# Side-chain swaps in a nanobody against a Phenylobacterium DUF2147 protein

The starting design is a 120-residue nanobody that sits against its target, a DUF2147 domain-containing protein from Phenylobacterium, mainly through CDR3.

Target sequence: MGPLILAAGLALTLQGISAPDYEGIARDSLGAWSFTSGKIEGKGSVKTTSVGTLFDTPTPFNGNPTPVAWATHTVVFDCQAKTATFLSGANYAVGGALINAAQPAPAAPWTDYTSGFRAVAAEVCAMPQP

Starting design: DVQLVESGGGLVQAGGSLGLSCAASGTTLSIYTVGWYRQAPGKQREMVATSSIDGSTKYADSAKGRFTISRDNAKNTVYLQMNSLKPEDTAVYYCNYIFLGSEPPFKEYWGQGTQVTVSS

Folding the sequences together gives this model.
């Protein structure tokens, strides 16, 4: 975890974003993917934690007037069905200013999402229950 | 349903050029981060070029200076212009659209691919 934690922490710091609870574990075309590995809640095959995306290029989302550098979502992972339900979240600008809340989305298969997200899902579901 | 159809692949001699197109239906290009990826036999799929919603672009080192990604929102189409082609560029080329909207975020769509073969 040391090199991944240091690399993720350095990248977040260079963009002026403080996210110490997030553990970086993967990259894809959007950027670096992380999750709050010390804050996984759940019962049985259903696990909930926060997922973070640090965009390599701050990018406007549809409906956001300011480019998003860092996005977080609370996600419910059904590790048996291999689905994810996006709950609340937040979008942040370069420098860490909050832009807006992210909207929830209904359950969908992991295969609907990017490889960075799928790597987080696999890692969350491989972790022991707290 | 969102569908992506690549075209423009084919056989070309080293040093030549090809233009690839990726036409989208069932959606609107302007709300996506888009990209071109390629996969040679026995190798992992790799990024070639991406274009963010704001028009910024990113290229793999192997493509810089030779390839250009562009968008035409009116035609709902993404392009990859490939110049100075090398045998190492031989691969199936895929377009990729990633939705960065309010619901659900990060949805990813792929085309079925178009073959590019560069003869020496």
């Amino acid at each position: 975890m040391g090199p991944l934690i240091l690399a993720a922490g350095l990248a977040l710091t260079l963009q002026g974003i403080s996210a110490p609870d997030y553990e970086g574990i993967a990259r894809d075309s959007l950027g670096a993917w992380s999750f709050t590995s010390g804050k996984i809640e759940g019962k049985g095959s259903v696990k909930t934690t926060s997922v973070g995306t640090l965009f390599d290029t701050p990018t406007p989302f549809n409906g956001n007037p300011t480019p998003v550098a860092w996005a977080t979502h609370t996600v419910v992972f059904d590790c048996q069905a291999k689905t994810a339900t996006f709950l609340s979240g937040a979008n942040y600008a370069v420098g860490g200013a909050l832009i807006n809340a992210a909207q929830p989305a209904p359950a969908a298969p992991w295969t609907d999402y990017t490889s960075g997200f799928r790597a987080v899902a696999a890692e969350v579901c491989a972790m022991p229950q707290p | 349903d969102v569908q992506l159809v690549e075209s423009g692949g084919g056989l070309v001699q080293a040093g030549g050029s090809l233009g690839l197109s990726c036409a989208a239906s069932g959606t609107t290009l302007s709300i996506y981060t888009v990209g071109w990826y390629r996969q040679a036999p026995g190798k992992q799929r790799e990024m070639v070029a991406t274009s963010s919603i704001d028009g910024s672009t990113k290229y793999a080192d192997s493509a810089k200076g030779r390839f250009t990604i562009s968008r035409d929102n009116a035609k709902n189409t993404v392009y990859l212009q490939m110049n100075s082609l090398k045998p190492e560029d031989t691969a199936v080329y895929y377009c990729n659209y990633i939705f960065l909207g309010s619901e659900p975020p990060f949805k990813e769509y792929w085309g079925q691919g178009t073959q590019v073969t560069v003869s020496s």

Numbering is sequential along each chain, with no antibody scheme. Binder I98, L100, P105 and F106 cover a largely hydrophobic target surface that includes L30, W33, F55, F61 and F86. Binder K107 and E108 form salt bridges with target D112 and R118, respectively, while CDR2 rests on target P60. All structures and effects on binding are computational predictions, not measurements. Each candidate is made from the best design so far, called the working design.

## 1. P104R

The predicted effect of P104R on affinity is beneficial, and the swap is kept. Proline touches target A105 and Y113, whereas arginine lies along target A105 and P106. Contacts lapse elsewhere, including the salt bridge from binder K58 to target D56, so the gain has no clear structural explanation.

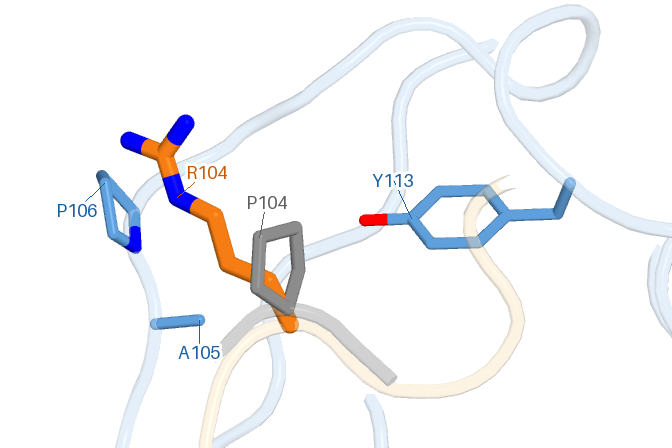
P104R beside target A105, P106 and Y113, with the old side chain gray, the new one orange and target residues blue. These views use one predicted model apiece and draw its polar contacts as dashes; the text follows the consensus of the predictions, so the two can differ.

## 2. G101W

G101W is a large predicted regression from the working design. Glycine grazes target F61 and N62, and tryptophan settles against N62. The contacts do not explain the loss, but the loop may need glycine's small size or flexibility.

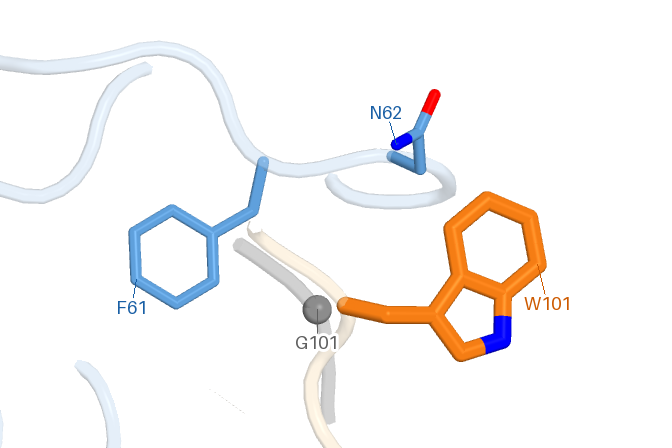
G101W beside target F61 and N62.

## 3. D54G/L100T

Calculations indicate that D54G/L100T strongly disfavors complex formation. Binder positions 53 and 54 both release target P60. Threonine keeps leucine's contacts with target L30 and F61 but loses F55 and the backbone hydrogen bond to N62. Reduced packing at either site could be responsible.

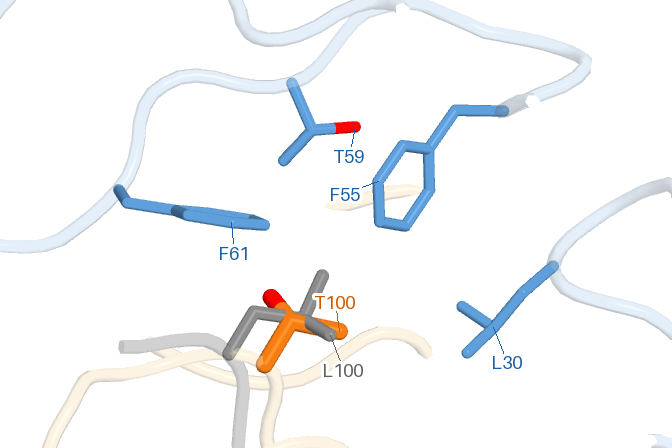
L100T beside target L30, F55, T59 and F61.

## 4. S102A/K107R

Grafting S102A/K107R onto the working design improves its predicted grip, and both swaps are kept. Alanine trades serine's backbone hydrogen bond with target Q103 for packing against target N62. Arginine retains lysine's contact with target Y113 but loses its salt bridge to target D112. Nearby, binder R104 gains a hydrogen bond to target Y113. The loop may seat better overall, although neither swap can be credited alone.

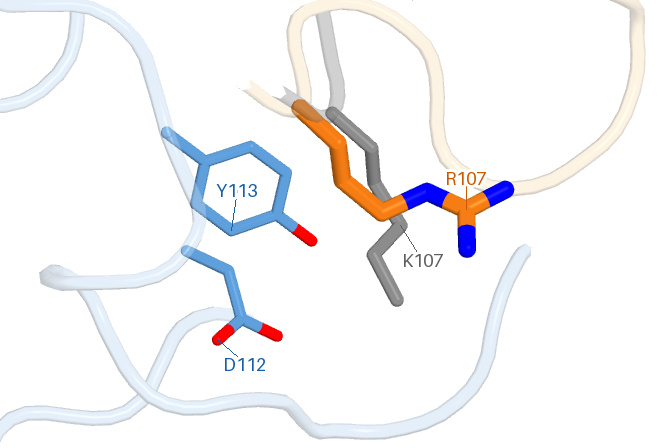
K107R beside target D112 and Y113.

## 5. T33R

No appreciable effect on affinity is expected from T33R, and it is not kept. This CDR1 threonine only brushes target L30, while arginine lies against target S29 and hydrogen-bonds to it. The cost of desolvating and ordering a long side chain may cancel the new bonds.

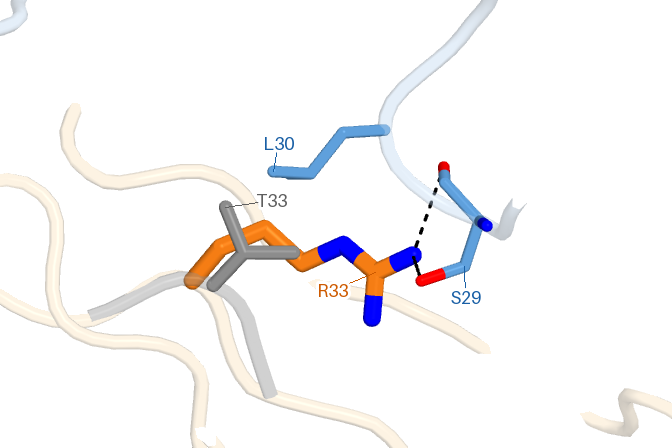
T33R beside target S29 and L30.

## 6. R104P

The reversion R104P is a large computed step back from the working design. Arginine now lies against target A105, P106 and A108, forms a salt bridge with D112 and hydrogen-bonds to Y113. With proline, the binder cannot be placed reliably. Because the starting design accommodates proline, the altered loop may have come to depend on arginine's polar contacts.

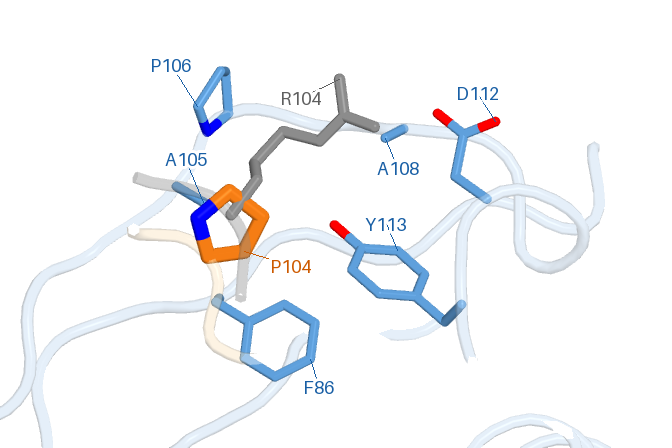
R104P beside target F86, A105, P106, A108, D112 and Y113.

## 7. R104Y

In the calculations, R104Y disfavors complex formation. Tyrosine preserves packing against target A105 and P106 but loses A108, the D112 salt bridge and the Y113 hydrogen bond. Bulk alone appears not to replace arginine's charge and reach.

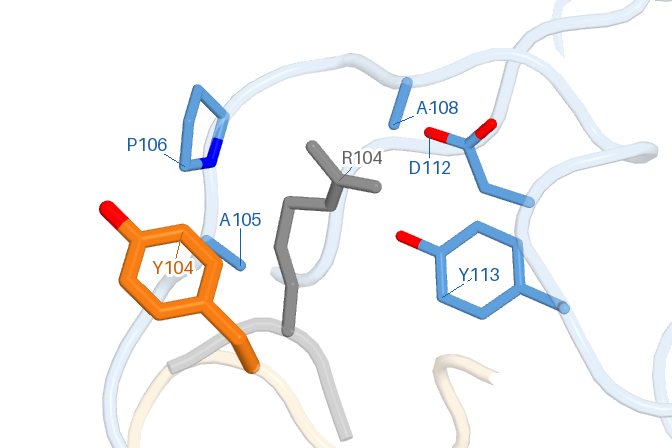
R104Y beside target A105, P106, A108, D112 and Y113.

## 8. F106R

Introducing F106R greatly loosens the modelled grip. Phenylalanine nests among target L30, W33, T53, F55, F61, H73 and F86, whereas the arginine candidate has no dependable binding geometry. Burying a charge in this aromatic-rich pocket is probably too costly.

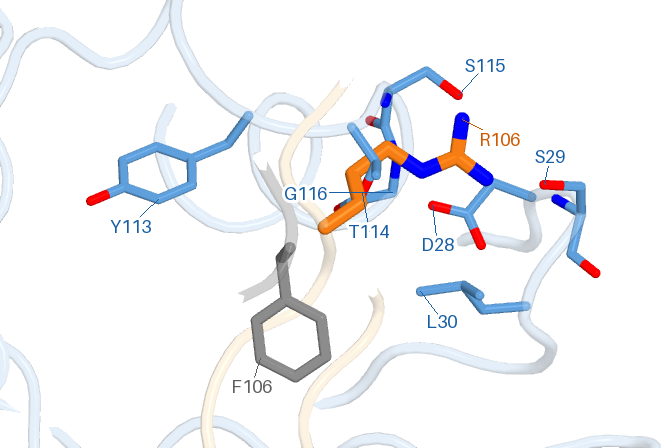
F106R laid onto the earlier design's pose, with target D28, S29, L30, Y113, T114, S115 and G116.

## 9. E108P

The expected effect of E108P on affinity is severely detrimental. Glutamate touches target T114, pairs with R118 and makes a backbone hydrogen bond with D112. Proline lacks both the charge and a backbone amide hydrogen, which may explain why no convincing complex emerges.

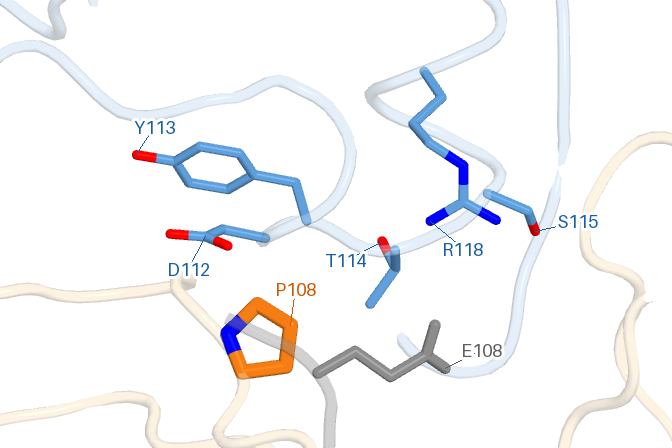
E108P beside target D112, Y113, T114, S115 and R118.

## 10. K58N/R104V

K58N/R104V falls behind the working design in predicted binding. Neither new side chain keeps steady contact with the target. Binder K58 only skims target D56 and T57, so losing the bonds from binder R104 to target D112 and Y113 is the likelier cause, though the pair does not separate the effects.

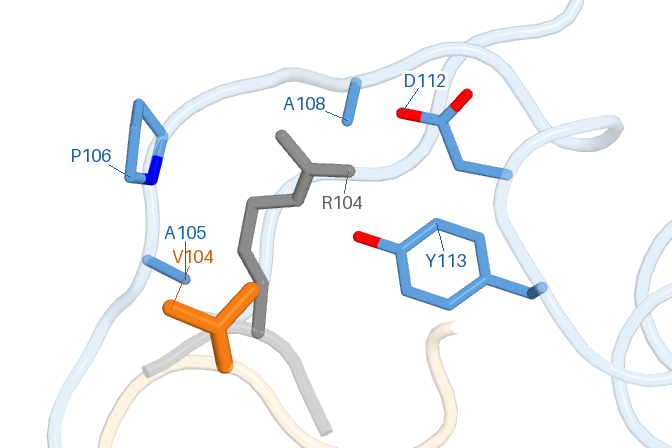
R104V beside target A105, P106, A108, D112 and Y113.

## 11. E103Q

Calculations indicate that E103Q favors complex formation, and it joins the working design. Glutamate has no stable partner on the target. Glutamine rests against the target's own Q103 and A105 and hydrogen-bonds to the backbone of target P104. Its neutral amide can donate a hydrogen bond, as a carboxylate cannot, which plausibly suits this loop.

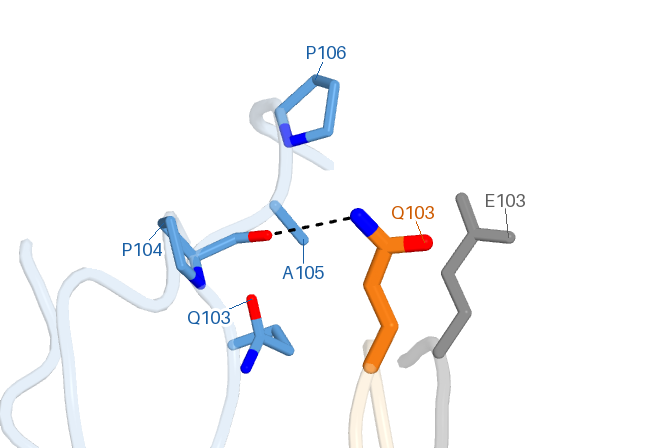
Binder E103Q beside target Q103, P104, A105 and P106.

## 12. I98E/L100G

Adding I98E/L100G sharply weakens the predicted grip. Binder I98 covers target L30 and T114, and binder L100 covers target L30, F55 and F61. After the swaps, the binder's placement is uncertain. A charge beside this hydrophobic patch and the removal of leucine's side chain could each contribute.

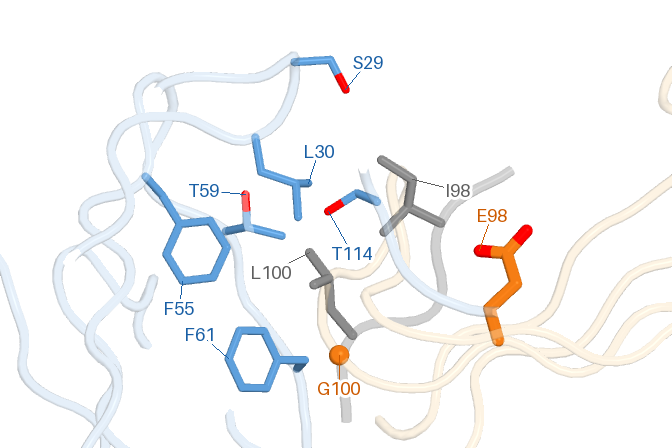
I98E/L100G beside target S29, L30, F55, T59, F61 and T114.

## 13. I98L/L100I

The computed effect of I98L/L100I on affinity is strongly detrimental. Both side chains remain hydrophobic, yet the packing around target L30 gives way to a complex that cannot be modelled with confidence. Side-chain branching therefore seems to matter at one or both positions.

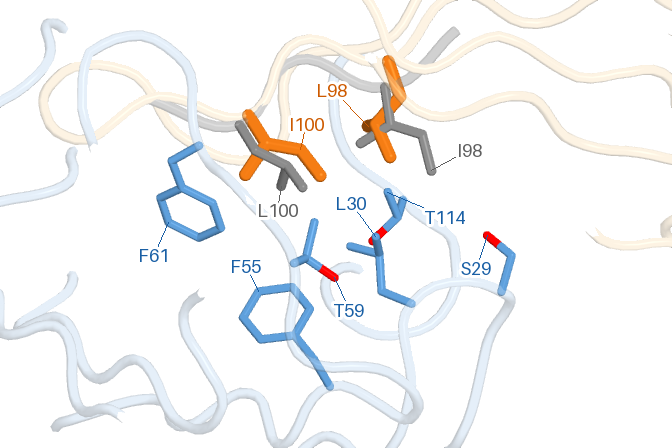
I98L/L100I beside target S29, L30, F55, T59, F61 and T114.

## 14. D54Y/R104L

D54Y/R104L is a large predicted regression and yields no trustworthy docking arrangement. Leucine cannot reproduce arginine's bonds to target D112 and Y113, and tyrosine may crowd target P60, where aspartate rests. Either swap could account for the loss.

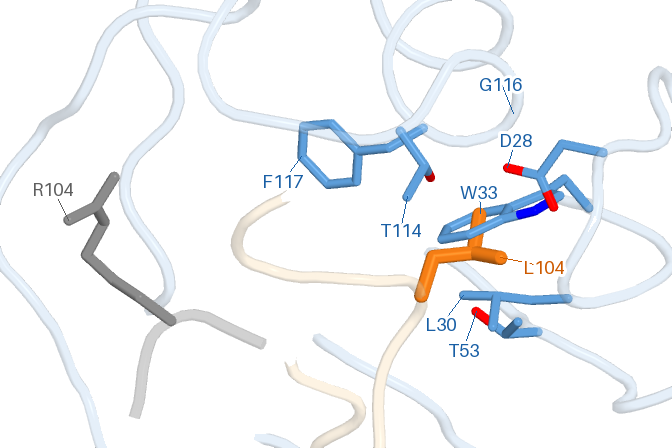
R104L laid onto the earlier design's pose, with target D28, L30, W33, T53, T114, G116 and F117.

## 15. F99L

F99L is calculated to disfavor complex formation. Phenylalanine makes only glancing contact with target N62, and leucine has no steady contact. Packing shifts elsewhere, with target F55 losing binder L100 and gaining binder F106. The effect may be indirect, with the ring at position 99 supporting the shape of CDR3.

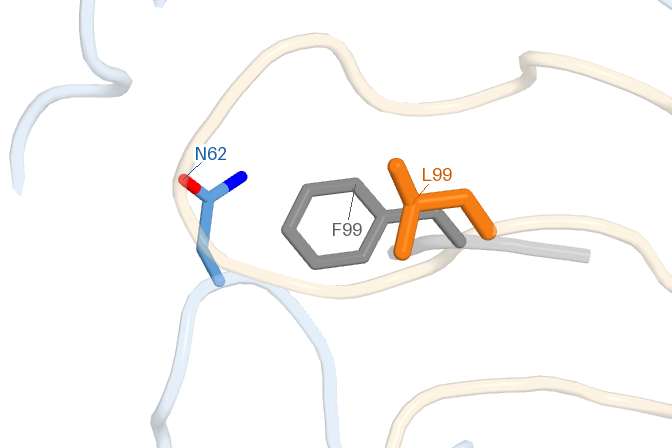
F99L beside target N62.

## The final design and what the target favors

The best design carries S102A/E103Q/R-for-P at 104 and R-for-K at 107, that is, S102A/E103Q/P104R/K107R, all in CDR3. It is predicted to bind far better than the starting design, and its interface is modelled with confidence.

Final sequence: DVQLVESGGGLVQAGGSLGLSCAASGTTLSIYTVGWYRQAPGKQREMVATSSIDGSTKYADSAKGRFTISRDNAKNTVYLQMNSLKPEDTAVYYCNYIFLGAQRPFREYWGQGTQVTVSS

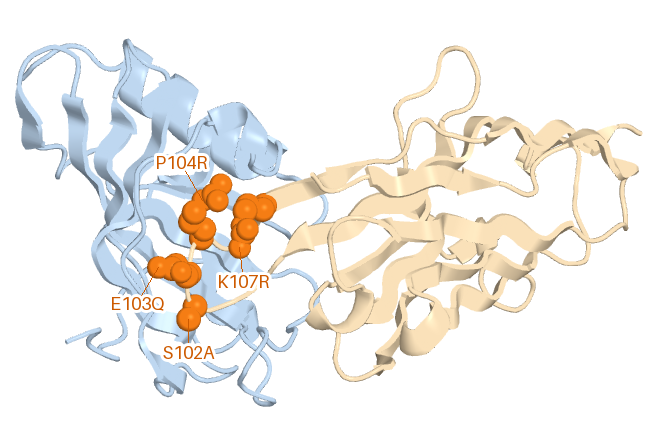
The whole final complex, with the target pale blue, the binder pale orange and side chains that differ from the start as orange spheres.

The predictions favor a closely fitted hydrophobic center. Binder F106 fills the pocket lined by target L30, W33, T53, H73 and F86, with binder P105 alongside, while binder I98 and L100 cover the adjoining patch. Around this center, they favor glutamine at binder 103 for the target P104 backbone, arginine at binder 104 for target D112 and Y113, and glutamate at binder 108 with its backbone bond to target D112. Binder A102 and R107 are supported only as a pair.

The predictions argue against a positive charge at binder 106, reshaping positions 98 and 100 together, replacing R104, bulk at 101, proline at 108 and trimming F99 to leucine. Extra hydrogen bonds from CDR1 to target S29 bring no expected gain.